# Minibinder design against TsaE

An aspartate beside a patch of leucines marks this site on TsaE, a tRNA threonylcarbamoyladenosine biosynthesis protein from Bacteroidota. The starting design, a 77-residue minibinder, meets the site with its second and third helices. All structures here are computed models, so every effect on binding is a prediction rather than a measurement.

Target sequence: MVYEIKSIETLDKFAQSLIEEWGDKRIFALEGPMGAGKTTIINSICRHLQCMDNVSSPTFAIINVYRTKEQGNIYHFDLYRLKNADELLATGALEYFDSGSWCFIEWPEIADNLLPDDTVWIKIRVLEDDTRRLEVQLKAGNCQKTM

Starting binder: SKSDAENAAEAARYEKKRDELFEQVMGSESERVKEIVRKYVERKKAAAEKADPKRRRTILRRMVNQLRRVLRYLRSQ

Co-folded model of the target and the binder:
Amino acid sequence: MVYEIKSIETLDKFAQSLIEEWGDKRIFALEGPMGAGKTTIINSICRHLQCMDNVSSPTFAIINVYRTKEQGNIYHFDLYRLKNADELLATGALEYFDSGSWCFIEWPEIADNLLPDDTVWIKIRVLEDDTRRLEVQLKAGNCQKTM
Amino acid sequence: SKSDAENAAEAARYEKKRDELFEQVMGSESERVKEIVRKYVERKKAAAEKADPKRRRTILRRMVNQLRRVLRYLRSQ
Repeated sequence: MVYEIKSIETLDKFAQSLIEEWGDKRIFALEGPMGAGKTTIINSICRHLQCMDNVSSPTFAIINVYRTKEQGNIYHFDLYRLKNADELLATGALEYFDSGSWCFIEWPEIADNLLPDDTVWIKIRVLEDDTRRLEVQLKAGNCQKTM
Repeated sequence: SKSDAENAAEAARYEKKRDELFEQVMGSESERVKEIVRKYVERKKAAAEKADPKRRRTILRRMVNQLRRVLRYLRSQ
């Protein structure tokens, strides 16, 4: 599925649509260049999940944990500074990925082999007019859900 | 919906598979990953002991899937 973000209004609509259409999933990997707005997108999604904490990039902390009113915890990863998946494993990622909690992962490429097949990949391109084009699909490829 | 007996039977199958996959991880040369996985499995076993049959089955199924992914990673190195 393809979405476009051009404004705060379309960002809000994307976040709502993502939860409505993909909310049976829990792990979301955001792949895109520096400055694509990954943290801003995650913040908008977290607001729709009734997040009680301030959302910011966990570039140095690797993982931020946010509370929600009724959705449990949200785990927000930024893997930019990690060298490999061994470092990711050392953070306790196995427990986060199978917790049943919402996980939002910036720079997910090093985690590819450790991410579940029902991980939702959000590929972000920045167009010449600053529009963000988002392609949303399951990790297992370009197919519809296997149910 | 599944009964407690059905959930327990599935949990037993997942438990056997978990033990098989854990042994394969412990056969790896990566001591760092083996220790991480050992601690992870120990914590999840404790959680499964406290769980009702449905939750226990879910914990064990997730452990099996996670161990498969760790093996995929180890074999890709």

The aspartate is Asp98. Residues numbered 84 and above belong to the target, and lower numbers refer to the binder. Each round makes one change to the reference, the best design so far.

## The Asp98 side and a binder loop

Round 1 is Q66R. Gln66, on helix 3, rests against target Leu94 and hydrogen-bonds to its backbone. Our calculations indicate that the change strongly favors complex formation, and the variant becomes the reference. Arg66 still touches Leu94, but also reaches Phe97 and Pro116, hydrogen-bonds to the Phe97 backbone and forms a salt bridge with Asp98. Arginine probably suits this spot because its long stem covers hydrophobic surface while its tip meets an acid.

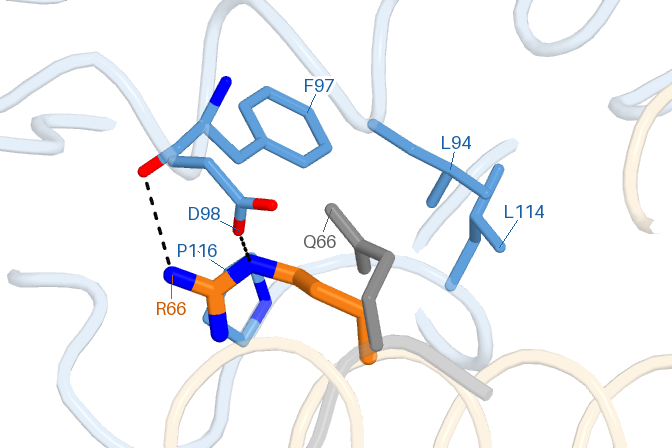
Q66R with target Leu94, Phe97, Asp98 and Pro116, showing the old side chain in gray, the new one in orange and target residues in blue. Each close-up shows one of several predicted models, with close polar atoms joined by dashes; the text counts only contacts that most of the models share.

Round 2, D52G, changes a loop aspartate that has no lasting contact with the target. Next to the reference, the variant is predicted to bind about equally well, and it is not kept. Glycine makes no contact either, which likely explains the indifference.

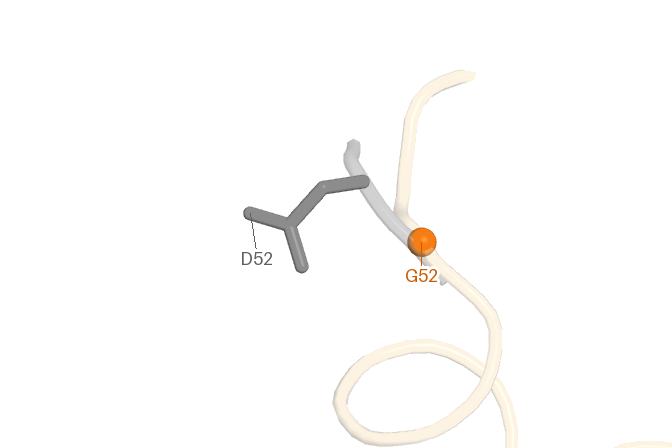
D52G, with no target residue close enough to draw.

## The Asp86 to Ala90 helix

Round 3, V33Y, replaces a helix 2 valine that leans on target Leu89. Against the target, the variant is predicted to perform far worse than the reference. Modeling finds no reliable placement for the binder, so the new contacts are unknown. A large aromatic ring may simply not fit where valine does.

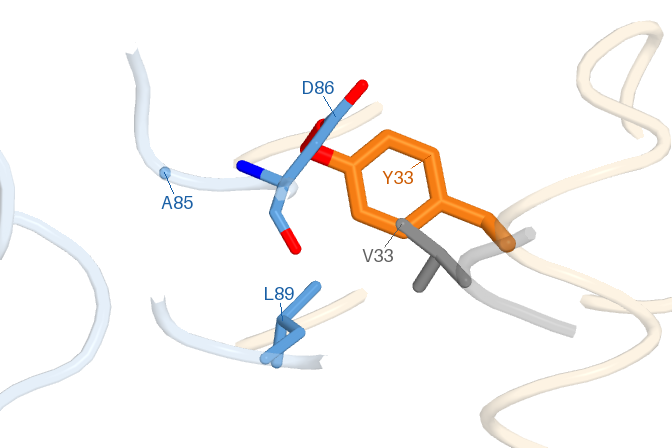
V33Y with target Ala85, Asp86 and Leu89.

Round 4 makes R32Y next door, where Arg32 only grazes target Ala90. In predicted binding, the variant is impaired. Tyr32 lies against Asp86 and Ala90, but binder Arg69 loses its packing on Leu115 and Arg72 its hydrogen bond to Asn113. Those losses, or the removal of positive charge near an acidic surface, may outweigh the added contact.

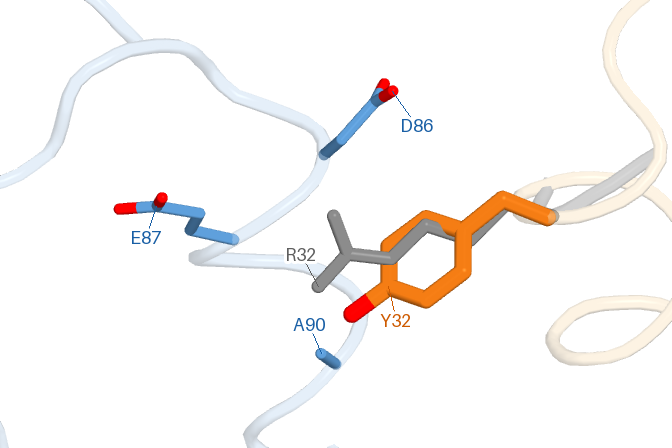
R32Y with target Asp86, Glu87 and Ala90.

Round 5 is Y73I. Tyr73, on helix 3, covers target Ala85, Asp86 and Leu89 and hydrogen-bonds to both the backbone and side chain of Asp86. When the change is introduced, the predicted complex is much weaker. No dependable binding arrangement emerges. Isoleucine lacks both the broad ring and the hydroxyl, so it probably cannot replace tyrosine's combination of packing and hydrogen bonding.

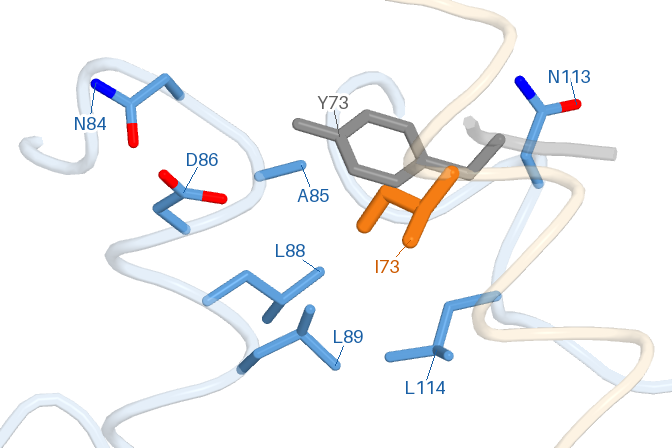
Y73I with target Ala85, Asp86, Leu89 and Leu114.

## The Asp112 to Asp117 stretch

Round 6, S76D, alters a serine near the end of helix 3 that hydrogen-bonds to target Asn113. The binder with this change is predicted to underperform the reference by a wide margin. Asp76 keeps the bond, although binder Arg72 loses its own to Asn113. A plausible cause is the new negative charge on a site already rich in aspartates.

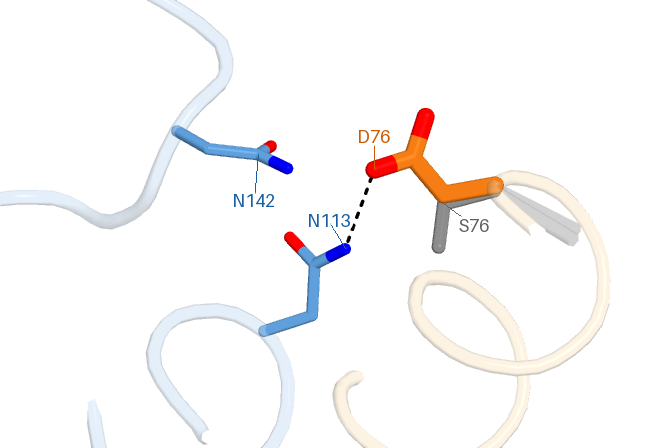
S76D with target Asn113 and Asn142.

Round 7 is R69M. Arg69, on helix 3, hydrogen-bonds to the backbone of target Asp112, Asn113 and Leu115, packs against Leu114 and Leu115, and pairs with Asp117. The calculations indicate that the change disfavors complex formation. Met69 touches Phe97, Leu114 and Pro116 but makes none of the polar links, and binder Arg72 takes over the Asp117 salt bridge. Hydrophobic contact seems a poor substitute for a charged group that can engage several backbone carbonyls.

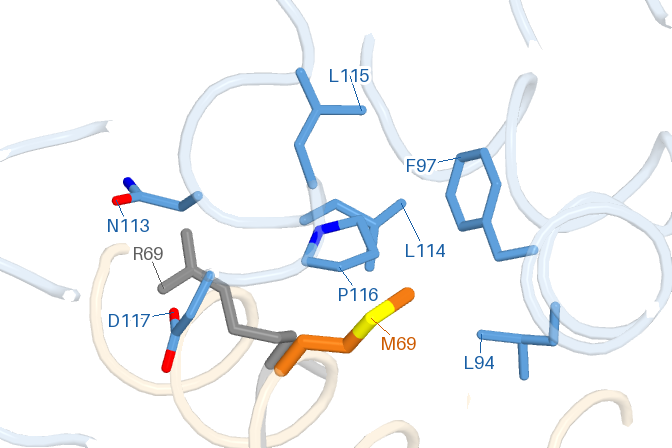
R69M with target Phe97, Leu114, Pro116 and Asp117.

Round 8, R72Q, moves one helical turn along, to an arginine that lies against target Asn113 and hydrogen-bonds to it. Compared with the reference, the variant is expected to bind worse. Gln72 preserves both interactions, so the contacts do not explain the drop. Longer-range attraction to the acidic target may be what is lost.

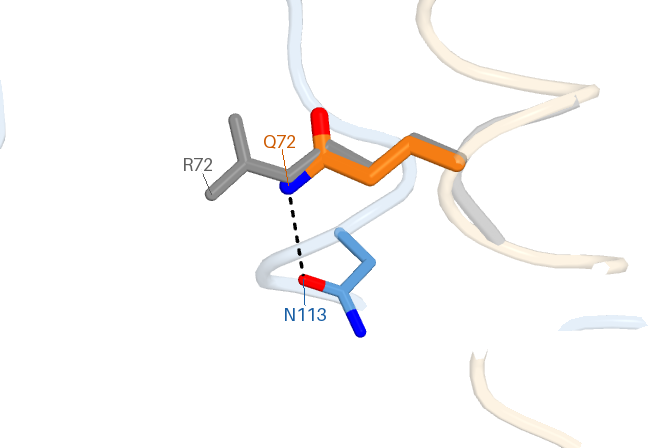
R72Q with target Asn113.

Round 9, R69Y, returns to the arginine that holds the target backbone and Asp117. The variant's predicted performance against the target falls below that of the reference. Tyr69 sits on Leu114 and Pro116 and hydrogen-bonds to the Asp117 backbone, while Arg72 picks up the salt bridge and some of the backbone bonds. A neutral hydroxyl and a neighbor's help apparently cannot match arginine here.

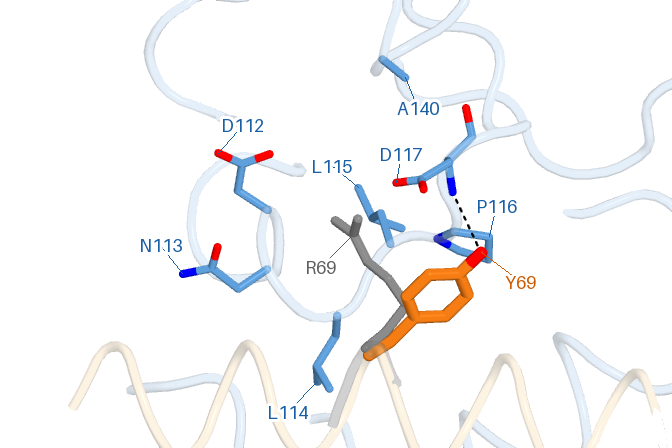
R69Y with target Asn113, Leu114, Pro116 and Asp117.

## From Leu89 to Asp98

Round 10 is I36M, at a helix 2 isoleucine nestled against target Leu89 and Ala90. Predicted binding is severely impaired. Met36 keeps Ala90 but loses Leu89, and binder Tyr40 no longer packs against Glu95. The flexible, unbranched chain probably fills this space less well than a branched one.

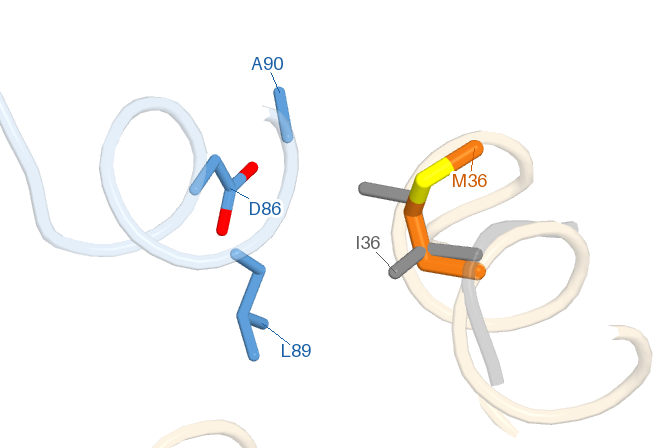
I36M with target Asp86, Leu89 and Ala90.

Round 11, Y40A, shortens a helix 2 tyrosine that spans target Leu94, Glu95 and Asp98 and hydrogen-bonds to Asp98. With this change, the modeled complex is far weaker. Ala40 has no stable contact with the target, and the neighbors rearrange: binder Lys44 loses its Asp98 salt bridge, and Arg66 leaves Phe97. The tyrosine likely both fills the interface and holds the surrounding contacts in register.

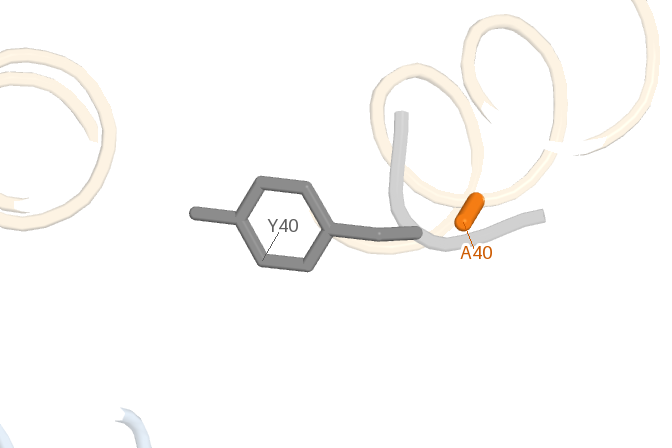
Y40A, with the old binder laid onto the new pose and no target residue close enough to draw.

Round 12 is R66E, at the arginine that touches target Leu94, Phe97 and Pro116 and pairs with Asp98. The resulting binder is expected to underperform the reference. Glu66 packs against Leu94 and Asp98 but loses Phe97 and Pro116, and it places a negative charge beside Asp98. Together with round 1, this suggests that the position rewards reach and positive charge.

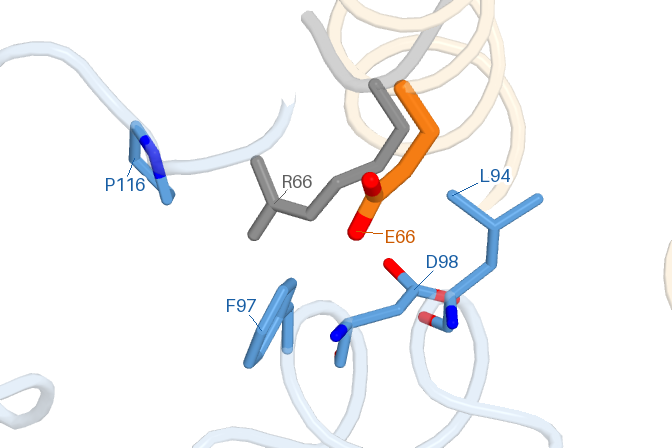
R66E with target Leu94, Phe97, Asp98 and Pro116.

Round 13, R62K, changes a helix 3 arginine that rests on target Asp98 and hydrogen-bonds to its backbone. By our calculations, the change favors complex formation, and this variant, which also carries Q66R, becomes the reference. Lys62 makes the same contacts, so they leave the gain unexplained. Its slimmer tip may fit more easily near Arg66.

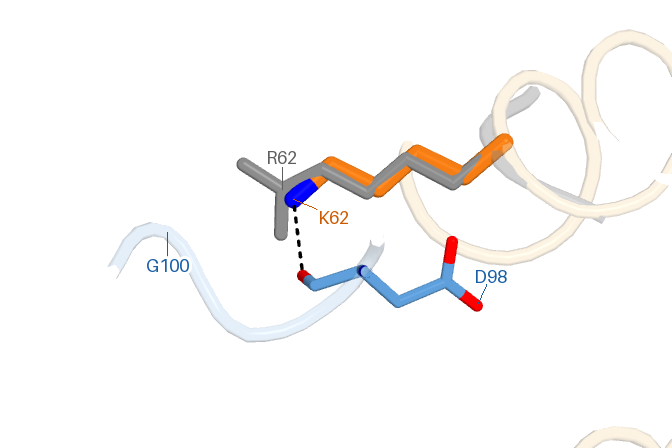
R62K with target Asp98 and Gly100.

## Positions away from the contact surface

Round 14, K54R, involves a helix 3 lysine with no persistent target contact. The variant is predicted to bind about as well as the reference and is set aside. Arg54 also stays clear of the target, and the charge is conserved, so little effect is unsurprising.

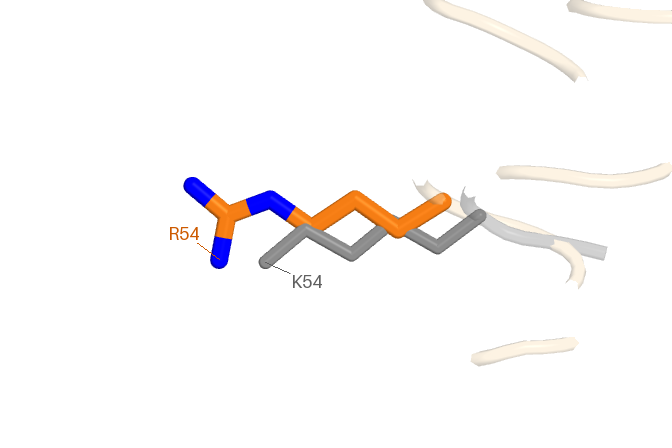
K54R, with no target residue near enough to show.

Round 15 is R18M, on helix 1, where Arg18 does not engage the target. In the models, the variant performs on par with the reference, which stays in place. Met18 makes no contact either, suggesting that charge this far from the interface matters little.

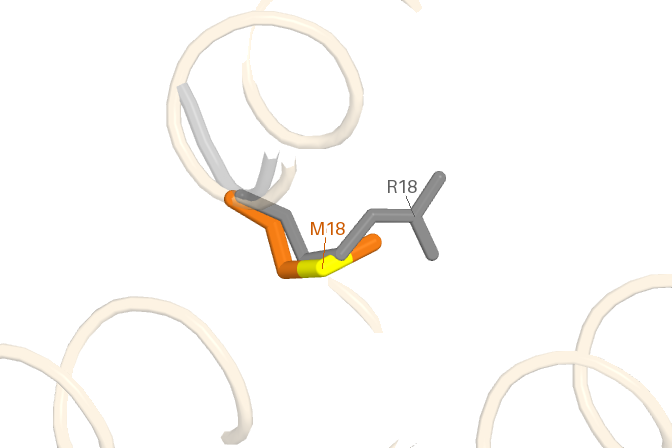
R18M, with no target residue within drawing range.

Round 16, M63F, changes a helix 3 methionine that likewise has no steady hold on the target. Predicted binding is heavily impaired. Phe63 gains no contact, and the only visible loss is the packing of binder Lys62 on Asp98, which hardly accounts for so large an effect. The rigid ring may disturb how the binder's own helices fit together.

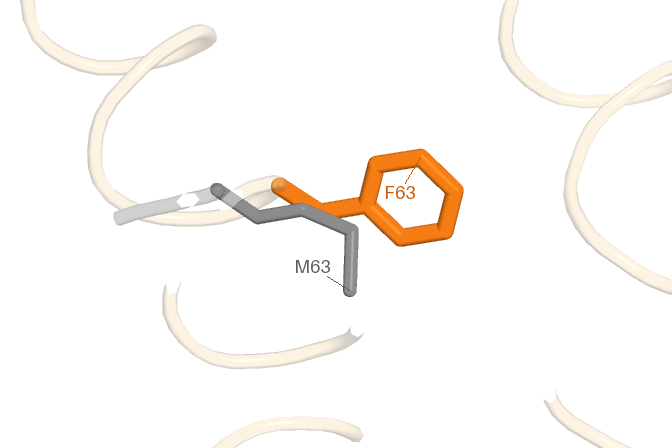
M63F, with no target residue close enough to draw.

## Around Leu114 and Leu89

Round 17 is R69L, again replacing the arginine bonded to the backbone of target Asp112, Asn113 and Leu115 and paired with Asp117. Once it is introduced, the computed complex is much weaker. Leu69 packs against Leu114, Leu115 and Pro116 but forms no polar bonds, and Arg72 again fills in. With methionine and tyrosine also falling short, this position appears to need arginine's charge and hydrogen-bond donors.

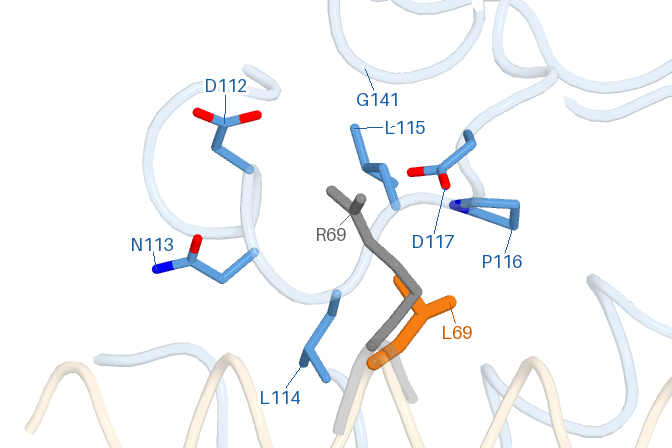
R69L with target Leu114, Leu115, Pro116 and Asp117.

Round 18, I36L, revisits the isoleucine on target Leu89 and Ala90. This binder is predicted to roughly match the reference and is not adopted. Leu36 touches both residues, although binder Tyr73 loses Leu89 and Lys44 its Glu95 salt bridge. Unlike methionine, leucine seems to retain enough of the branched shape that suits this spot.

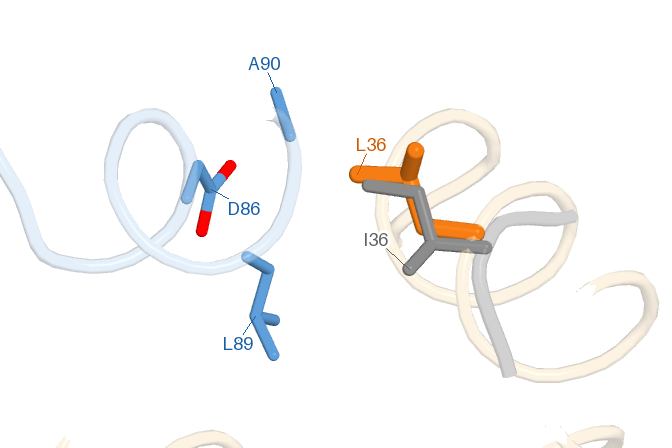
I36L with target Asp86, Leu89 and Ala90.

## The resulting design

The best design is Q66R+R62K. It is predicted to bind far better than the starting design, and its interface is modeled with confidence.

Final binder: SKSDAENAAEAARYEKKRDELFEQVMGSESERVKEIVRKYVERKKAAAEKADPKRRRTILRKMVNRLRRVLRYLRSQ

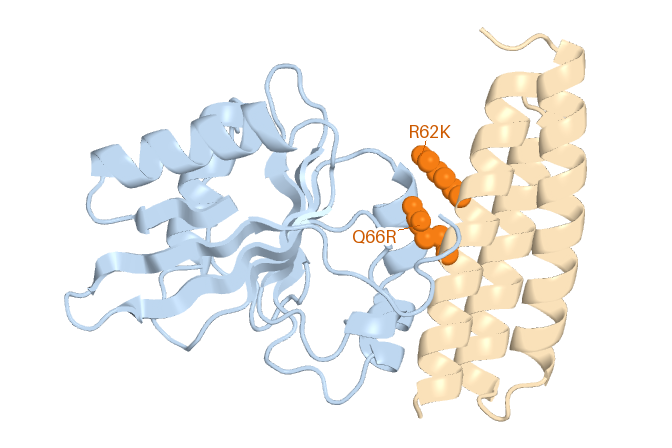
The final complex, with the target in pale blue, the binder in pale orange and the Q66R+R62K side chains as orange spheres.

## What this target wants

The predictions favor a closely fitted hydrophobic center edged with positive charge. Against target Leu89, they favor compact valine at binder position 33 and branched isoleucine or leucine at 36. Tyr40 and Tyr73 each combine broad packing with hydrogen bonding to a target aspartate, Asp98 and Asp86 respectively.

Around that center, the models prefer Arg66 and Lys62 at Asp98, Arg69 along the Asp112 to Asp117 stretch, and Arg72 with a neutral Ser76 at Asn113. Binder Arg43, Lys44 and Val70 also contact the target but are untested.

The predictions argue against acids at 66 or 76, uncharged replacements at 32, 69 or 72, methionine at 36, smaller side chains in place of either tyrosine, and aromatic bulk at 33 or 63. Positions 18, 52 and 54 tolerate the changes tried, but position 63 shows that a residue can matter without touching the target.